Reading a nanobody's grip on molybdopterin molybdenumtransferase

The surface covered here is mostly greasy: two neighboring target strands and the helices beside them, with a pair of acidic side chains along one edge. It belongs to molybdopterin molybdenumtransferase from Flavonifractor sp. An306, an enzyme of molybdenum cofactor synthesis; the chain shown may be only one of its domains. The binder is a nanobody, numbered sequentially along its chain. Everything below, shapes and effects alike, is computed from predicted structures judged at the interface, not measured, so whether any candidate really binds is unknown.

Target sequence: MLLAARLAELGFETETAHQGDNPAAVAEAMRELLNICDVLLTTGGVSVGDKDIFHQALPLLGAERIFWRVNLKPGTPAMYSLYKGKPILSLSGNPFAAFTTFELLARPLLAALSGEEGPRWGEGVLDTPFPKASPRRRFIRGRYENGHITLPEGHASGMLASLVGCNCLAELPAGSPPAETGTRVRILLLE
Starting binder sequence: QVQLQESGGGLVQAGSSLRLACAATGSISSVDAVGWYRQAPGKQRGMVAIIDNGGSAGYADSVKGRFTISRDNAKNTVYLQMNSLKPEDTATYYCHAHNDPPNGILVVKPAYWGQGTQVTVSS

Co-folded model of the target and the binder:
Amino acid sequence: MLLAARLAELGFETETAHQGDNPAAVAEAMRELLNICDVLLTTGGVSVGDKDIFHQALPLLGAERIFWRVNLKPGTPAMYSLYKGKPILSLSGNPFAAFTTFELLARPLLAALSGEEGPRWGEGVLDTPFPKASPRRRFIRGRYENGHITLPEGHASGMLASLVGCNCLAELPAGSPPAETGTRVRILLLE
Amino acid sequence: QVQLQESGGGLVQAGSSLRLACAATGSISSVDAVGWYRQAPGKQRGMVAIIDNGGSAGYADSVKGRFTISRDNAKNTVYLQMNSLKPEDTATYYCHAHNDPPNGILVVKPAYWGQGTQVTVSS
């Protein structure tokens, strides 16, 4: 997924910085960027822990880690930090995981910072079964139309999800059995 | 530092073709991708087509098979060839450059969209 393109649909533009593998240099780059912006997003470098670049760089920057890991599938390794009150939201390097946590965490943050309404939640009834149990809270792509939700097979593109067939993320609560047709679920609208 | 200017819109009958141009003031190869977007009154802005630096292209389902995005590095321009136009293609069309490294730091700011180029398709 191309996060920059999704951000453009939401009314934002991005400036990107490539980081190397030196935590001190990454911390200094982040410090300089945070002097000229109100929020940073990062992608990758948070999955494993103390050997990941952002787990090493954020303490050197002097950022306060608010949380690491969320009880979600996908997107578990997401991390949120503050530097002088400015948010730093770190997303998985996995494309769909990054897209999911972007919509659940980054989008509400950006809406709050710009004074916009946050993303809207709804509910609907599954027309497509989901044949897996969900021990942890899970989000899956879906198409919501007139109270009904269809789950696509086989196509994974966060950029195309806003254009072609997926307009929501359907929630399966932690501990859910395989979901049958007719199951009522909550949805996060991708509008 | 790439700046883009849209052109080529107009009023046409259904079934007609138009070619939109997105001319850049910096090198178009310095960005990872260029996308065409459209917005009809009262609708959200949505992506229509995108082309990366290597020439790979992606399309919204509503335009696939009818629209073709291309790039001309010598002219520093990205084109959207729109064939078999329908009234539902009526919108203001915008182009936008993107950089999105696979791992990295993203500084997020409010976007500025120019005036775009209007496409109106009558039945």

In the starting model, binder CDR3 does most of the work. Its residues 104 to 111 run along target strands 12–17 and 38–43, pairing backbone to backbone. Binder Val107 and Val108 pack on nonpolar target residues, while binder Lys109 forms a salt bridge with target Glu15. Framework residues Tyr37, Met47 and Trp113 add contacts near target Ala8 and Glu9.

1. What would you expect if H96W + V107T were applied to the binder and then tested against the target? Both positions are in CDR3. His96 only grazes target Glu13; Val107 pairs with the backbone of target Glu15 and packs on Glu15, Leu33, Cys37 and Leu40.
Result: Expect much weaker binding, probably. The best design so far stays as it was. The model offers no dependable placement for this candidate, so its new contacts can't be read. Threonine is more polar than valine, which may suit the nonpolar pocket poorly, but the bulky Trp96 could equally be to blame.

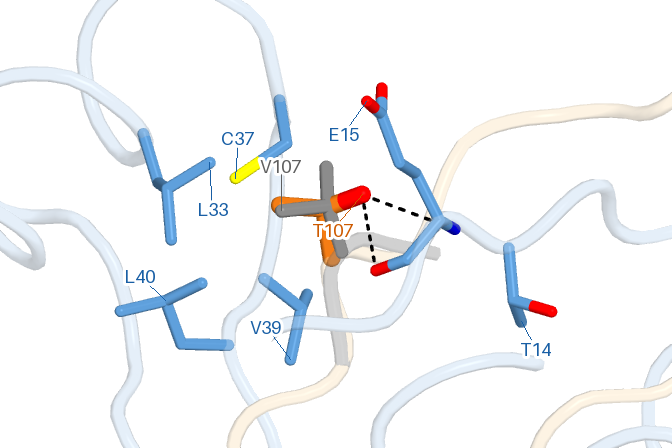
V107T in close-up, old side chain gray, new one orange, and target residues Thr14, Glu15, Leu33, Cys37, Val39 and Leu40 blue. Each close-up shows one of several predicted models, with close polar atoms joined by dashes; the description keeps to bonds found in a majority of the models.

2. How would you describe the impact of P102S + A111L on binding? In CDR3, Pro102 lightly touches target Thr43. Ala111, at the loop's far end, pairs with the backbone of target Gly11 and packs on Phe12 and Glu13.
Result: Positive, most likely, and this candidate becomes the best design so far. Leu111 keeps those contacts and adds packing on target Ala8 and Gly11, while Ser102 still touches only lightly. The larger nonpolar side chain probably helps cover this greasy patch, though the two replacements were not separated.

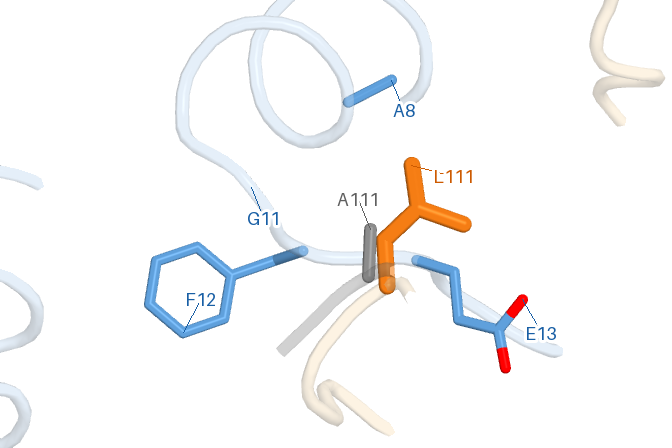
A111L in close-up, with target residues Ala8, Gly11, Phe12 and Glu13.

3. Label the G104I + V107W variant as gain, loss, or neutral with respect to binding. Gly104, in mid-CDR3, bonds through its backbone to target Gln19 and Thr43. Val107 pairs with target Glu15 and packs on Leu33 and Cys37.
Result: Loss, by prediction, and a large one. The best design so far is unchanged. Again no trustworthy pose emerges. Both replacements add bulk, and either site may lack room for it.

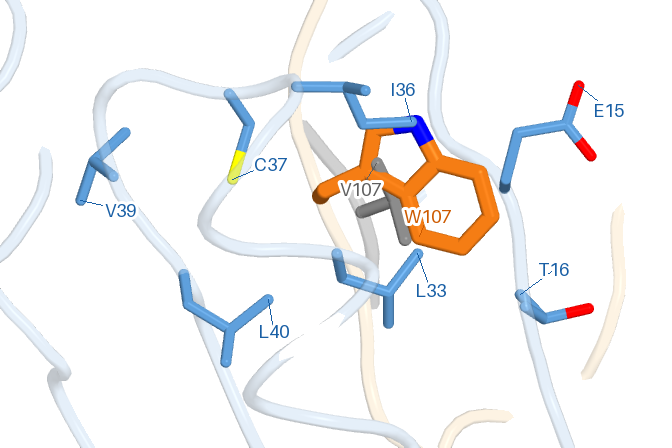
V107W in close-up, with target residues Glu15, Thr16, Leu33, Ile36, Cys37, Val39 and Leu40.

4. Is G104Y + K109P tolerated without loss of affinity? Gly104 makes the backbone bonds just described. Lys109, further along CDR3, pairs with the backbone of target Glu13 and forms salt bridges with Glu13 and Glu15.
Result: No, predicted affinity is lost, and by a wide margin. The best design so far stays. The pose is too uncertain to read. Proline carries no positive charge to answer the two glutamates, a likely part of the problem, but bulky Tyr104 may contribute too.

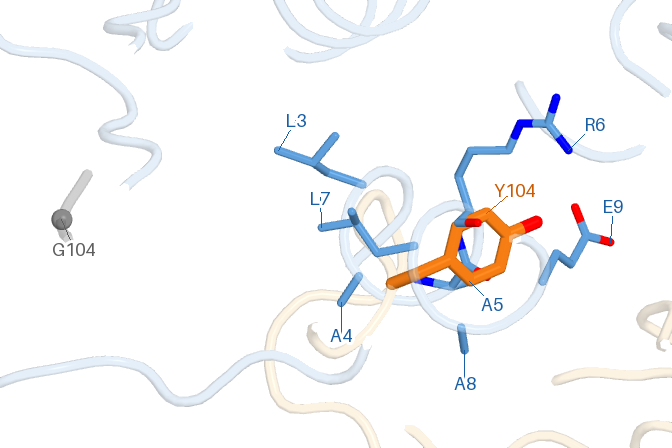
G104Y laid onto the earlier design's pose, with target residues Leu3, Ala4, Ala5, Arg6, Leu7, Ala8 and Glu9.

5. Does the Y59F + V108Y variant still hold onto the target as well as before? Tyr59, in CDR2, brushes target Val164. Val108, in CDR3, packs on target Phe12 and Leu41.
Result: No, it is predicted to hold on less well, and the best design so far is kept. Tyr108 still packs on Leu41 but trades Phe12 for Thr14; Phe59 continues to touch only lightly. The larger, more polar tyrosine seems a poorer match for this nonpolar spot, although the pairing leaves some doubt.

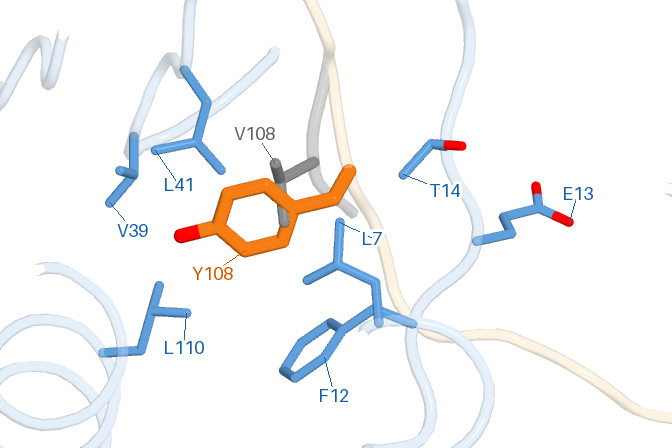
V108Y in close-up, with target residues Leu7, Phe12, Glu13, Thr14, Val39, Leu41 and Leu110.

6. Is K109R + L111A an upgrade over the best design so far for binding? Lys109 has its salt bridges to target Glu13 and Glu15. Leu111 packs on target Ala8, Gly11, Phe12 and Glu13.
Result: No, it's a predicted downgrade, and the candidate is set aside. Arg109 keeps the backbone pairing and the salt bridge to Glu15 but not the one to Glu13. Ala111 no longer reaches Ala8. Lost nonpolar surface at 111 is a plausible cause, but Arg109 changes at the same time.

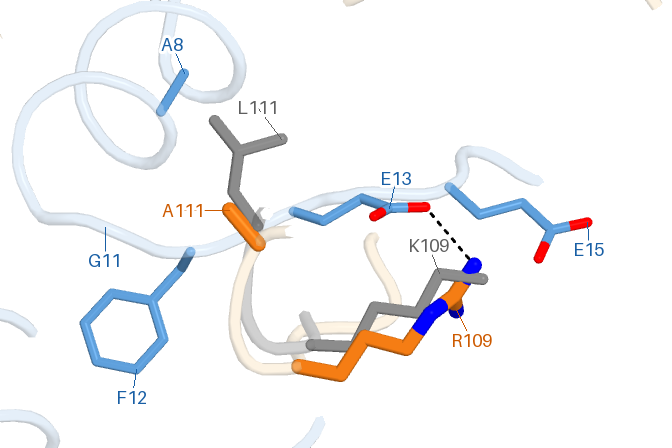
K109R and L111A in close-up, with target residues Ala8, Gly11, Phe12, Glu13 and Glu15.

7. What would you expect if P101N + L106H were applied to the binder and then tested against the target? Pro101, in CDR3, packs on target Thr16 and has a backbone bond to Thr43. Leu106 packs on target Leu3, Thr14 and Leu41, and pairs with the backbone of Leu41.
Result: Expect stronger binding, probably; this candidate becomes the best design so far. His106 keeps the pairing and hydrogen-bonds to Thr16 and Thr43, also packing on Thr42. Asn101 touches only lightly, while neighboring binder Asn103 gains a hydrogen bond to Thr43. A polar side chain among threonines is a reasonable explanation, but the credit remains shared.

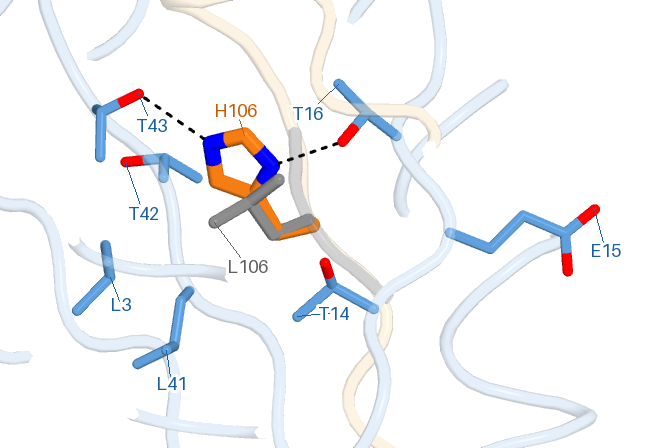
L106H in close-up, with target residues Leu3, Thr14, Glu15, Thr16, Leu41, Thr42 and Thr43.

8. How would you describe the impact of K109H + L111R on binding? Lys109 now packs on target Glu13 and forms its salt bridge with Glu15. Leu111 still sits against Ala8, Gly11, Phe12 and Glu13.
Result: Strongly negative, most likely. The best design so far stands. There is no reliable pose to interpret. Histidine is a weaker positive partner than lysine, and arginine puts charge where a nonpolar side chain was; either could matter.

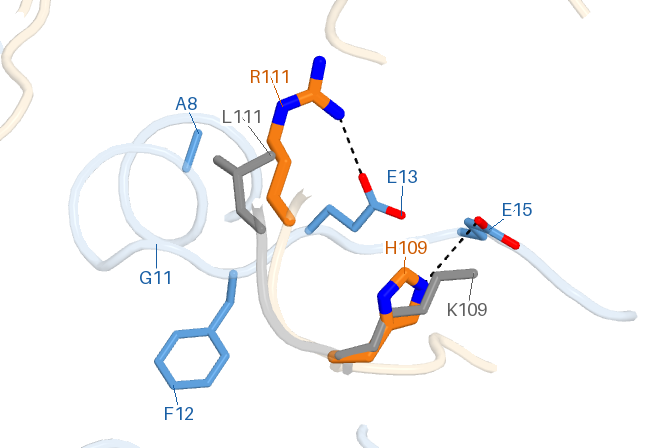
L111R and K109H in close-up, with target residues Ala8, Gly11, Phe12, Glu13 and Glu15.

9. Label the I105V + L111W variant as gain, loss, or neutral with respect to binding. Ile105, in CDR3, pairs with the backbone of target Ala17 and packs on Met30, Leu40 and Phe54. Leu111 makes the contacts given above.
Result: Loss, by prediction, so nothing is carried forward. Val105 keeps its old contacts and adds His18 and Thr42. Trp111 keeps most of its own but no longer packs on Gly11. These contacts don't clearly explain the decline.

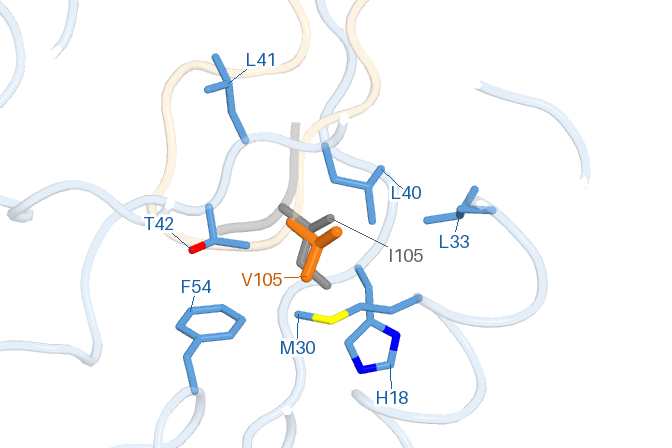
I105V in close-up, with target residues His18, Met30, Leu33, Leu40, Leu41, Thr42 and Phe54.

10. Is G58S + V107E tolerated without loss of affinity? Gly58, in CDR2, skims target Leu160. Val107 pairs with target Glu15 and packs on Leu33, Cys37 and Leu40.
Result: No, predicted affinity falls sharply. The best design so far remains. The placement is not dependable. A negative charge facing nonpolar residues, close to target Glu15, is the likelier culprit, though G58S is not cleared.

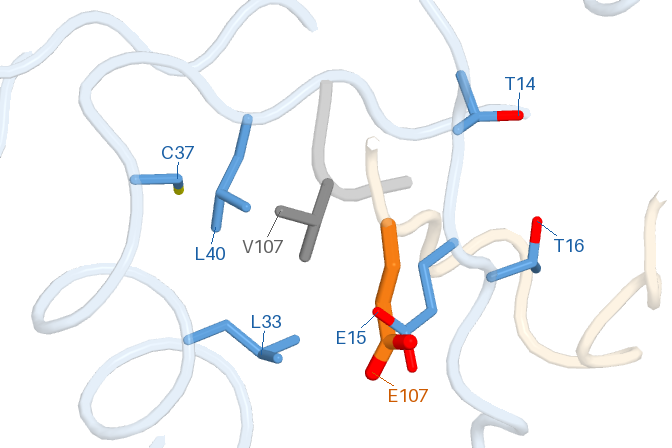
V107E laid onto the earlier design's pose, with target residues Thr14, Glu15, Thr16, Leu33, Cys37 and Leu40.

11. Does the Y59I + L111D variant still hold onto the target as well as before? Tyr59 only brushes target Val164, whereas Leu111 packs on Ala8, Gly11, Phe12 and Glu13.
Result: No, it is predicted to hold on far less well, and the candidate is dropped. No clear pose survives. Aspartate would bring negative charge beside target Glu13 and give up nonpolar surface, a probable reason, with Y59I as an untested partner.

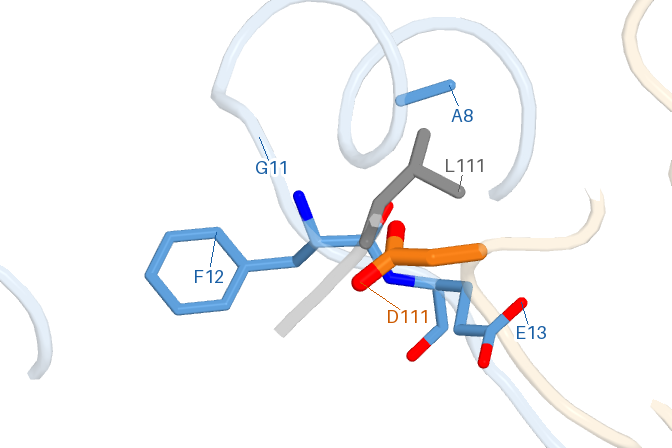
L111D laid onto the earlier design's pose, with target residues Ala8, Gly11, Phe12 and Glu13.

12. Is I105D + L111W an upgrade over the best design so far for binding? Ile105 packs on target Met30, Leu40 and Phe54 while pairing with Ala17. Leu111 holds its usual patch around Phe12.
Result: No, it's a steep predicted downgrade, and the earlier design is retained. The binder settles in a different pose: Asp105 makes a backbone bond to target Lys132 and packs on Gly154, while Trp111 has no lasting contact. Charged aspartate probably fits poorly in the nonpolar site that Ile105 occupied.

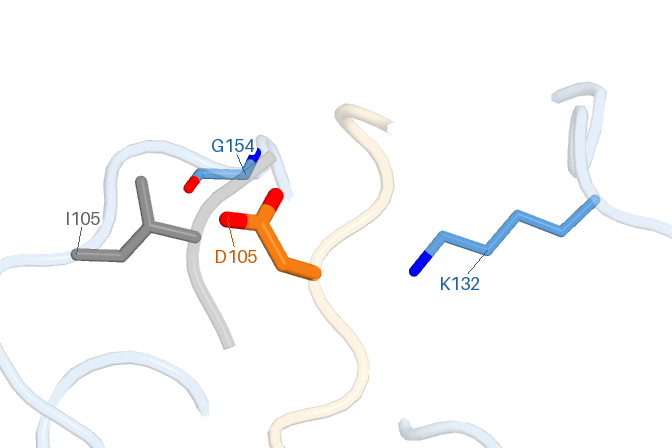
I105D in its new pose, with the old binder laid onto it and target residues Lys132 and Gly154 drawn.

13. What would you expect if S102H + V107N were applied to the binder and then tested against the target? Ser102 lightly touches target Thr43. Val107 pairs with Glu15 and packs on Leu33, Cys37 and Leu40.
Result: Expect weaker binding, likely; the best design so far holds its place. Asn107 keeps the pairing and its side chain bonds to the backbone of Glu15, but contact with Leu40 goes. His102 gains a backbone bond to Thr43 as Asn103 loses its own bond there. Polar asparagine may suit this nonpolar pocket less well than valine.

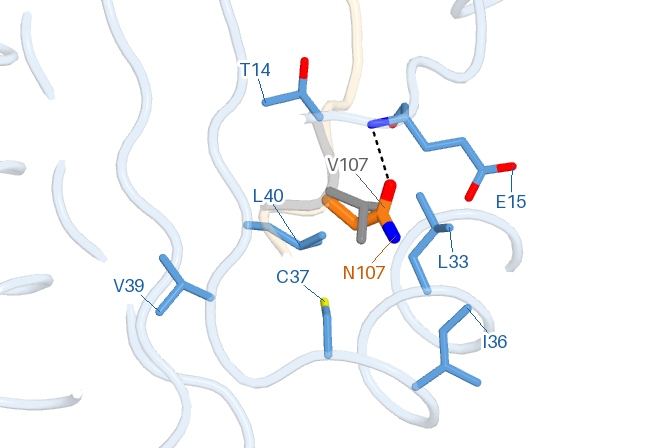
V107N in close-up, with target residues Thr14, Glu15, Leu33, Ile36, Cys37, Val39 and Leu40.

14. How would you describe the impact of K109R + P110R on binding? Lys109 pairs with target Glu13 and forms a salt bridge with Glu15. Pro110, next to it in CDR3, lightly touches Gly11, Phe12 and Glu13.
Result: Positive, most likely, and this candidate becomes the best design so far. Arg109 forms salt bridges with both Glu13 and Glu15 and packs on Ile36. Arg110 makes a backbone bond to Asp38 and packs on Ser114. Added positive charge near acidic residues probably helps, but the two arginines arrive together.

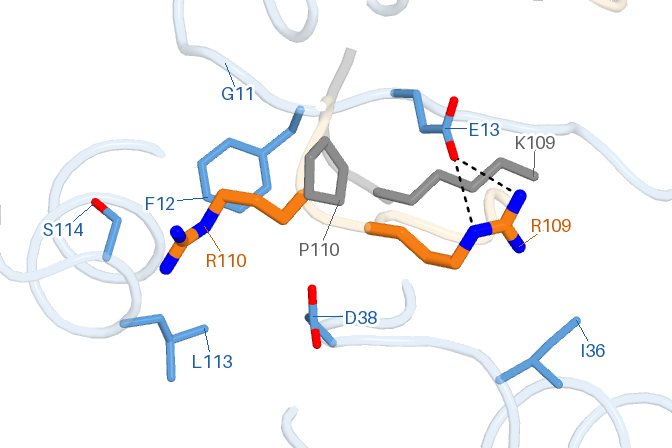
K109R and P110R in close-up, with target residues Gly11, Phe12, Glu13, Ile36, Asp38, Leu113 and Ser114.

15. Label the H96Y + G58V variant as gain, loss, or neutral with respect to binding. His96 grazes target Ala8 and Glu13; Gly58 has no lasting target contact.
Result: Loss, by prediction, and a large one. The best design so far is unchanged. No dependable pose appears, and such slight earlier contacts don't explain so large a drop.

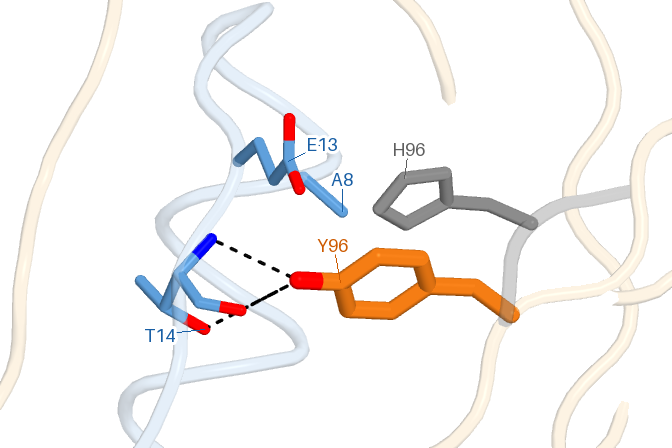
H96Y in close-up, with target residues Ala8, Glu13 and Thr14.

The best design overall is the candidate from paragraph 14, carrying P101N, P102S, L106H, K109R, P110R and A111L. It is predicted to be far better than the start.

Final binder sequence: QVQLQESGGGLVQAGSSLRLACAATGSISSVDAVGWYRQAPGKQRGMVAIIDNGGSAGYADSVKGRFTISRDNAKNTVYLQMNSLKPEDTATYYCHAHNDNSNGIHVVRRLYWGQGTQVTVSS

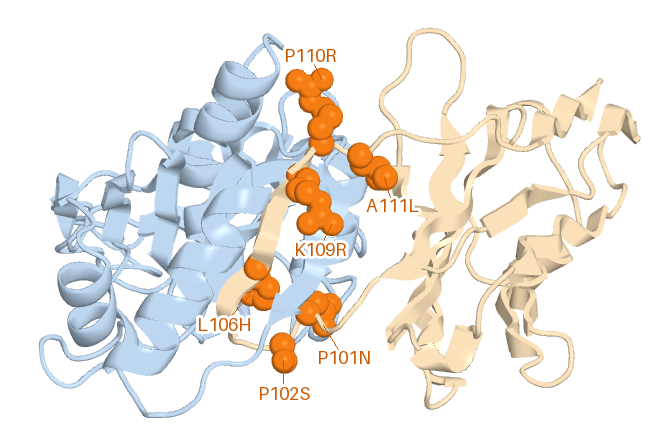
The whole final complex, target pale blue and binder pale orange, with side chains that differ from the start as orange spheres.

What does this target want from a binder? The predictions favor a CDR3 strand that pairs with both target strands and alternates its chemistry to match them. At 107 they favor valine over threonine, tryptophan, glutamate or asparagine, facing Leu33 and Cys37. Position 105 favors isoleucine, with aspartate a poor prospect and valine unresolved. Position 108 appears to favor valine over tyrosine. Position 111 favors leucine: alanine, arginine, aspartate and tryptophan all appear in weaker candidates. Histidine at 106 suits the threonines around it. At 109, a basic side chain suits Glu13 and Glu15; arginine appears in both a weaker and a stronger candidate, so its partners matter. Arginine at 110 looks helpful beside it. Bulk at Gly104 is best avoided, as, more tentatively, are changes at His96 and Gly58. Nearly all these lessons come from paired replacements, so each is a lead to test singly, not a settled rule.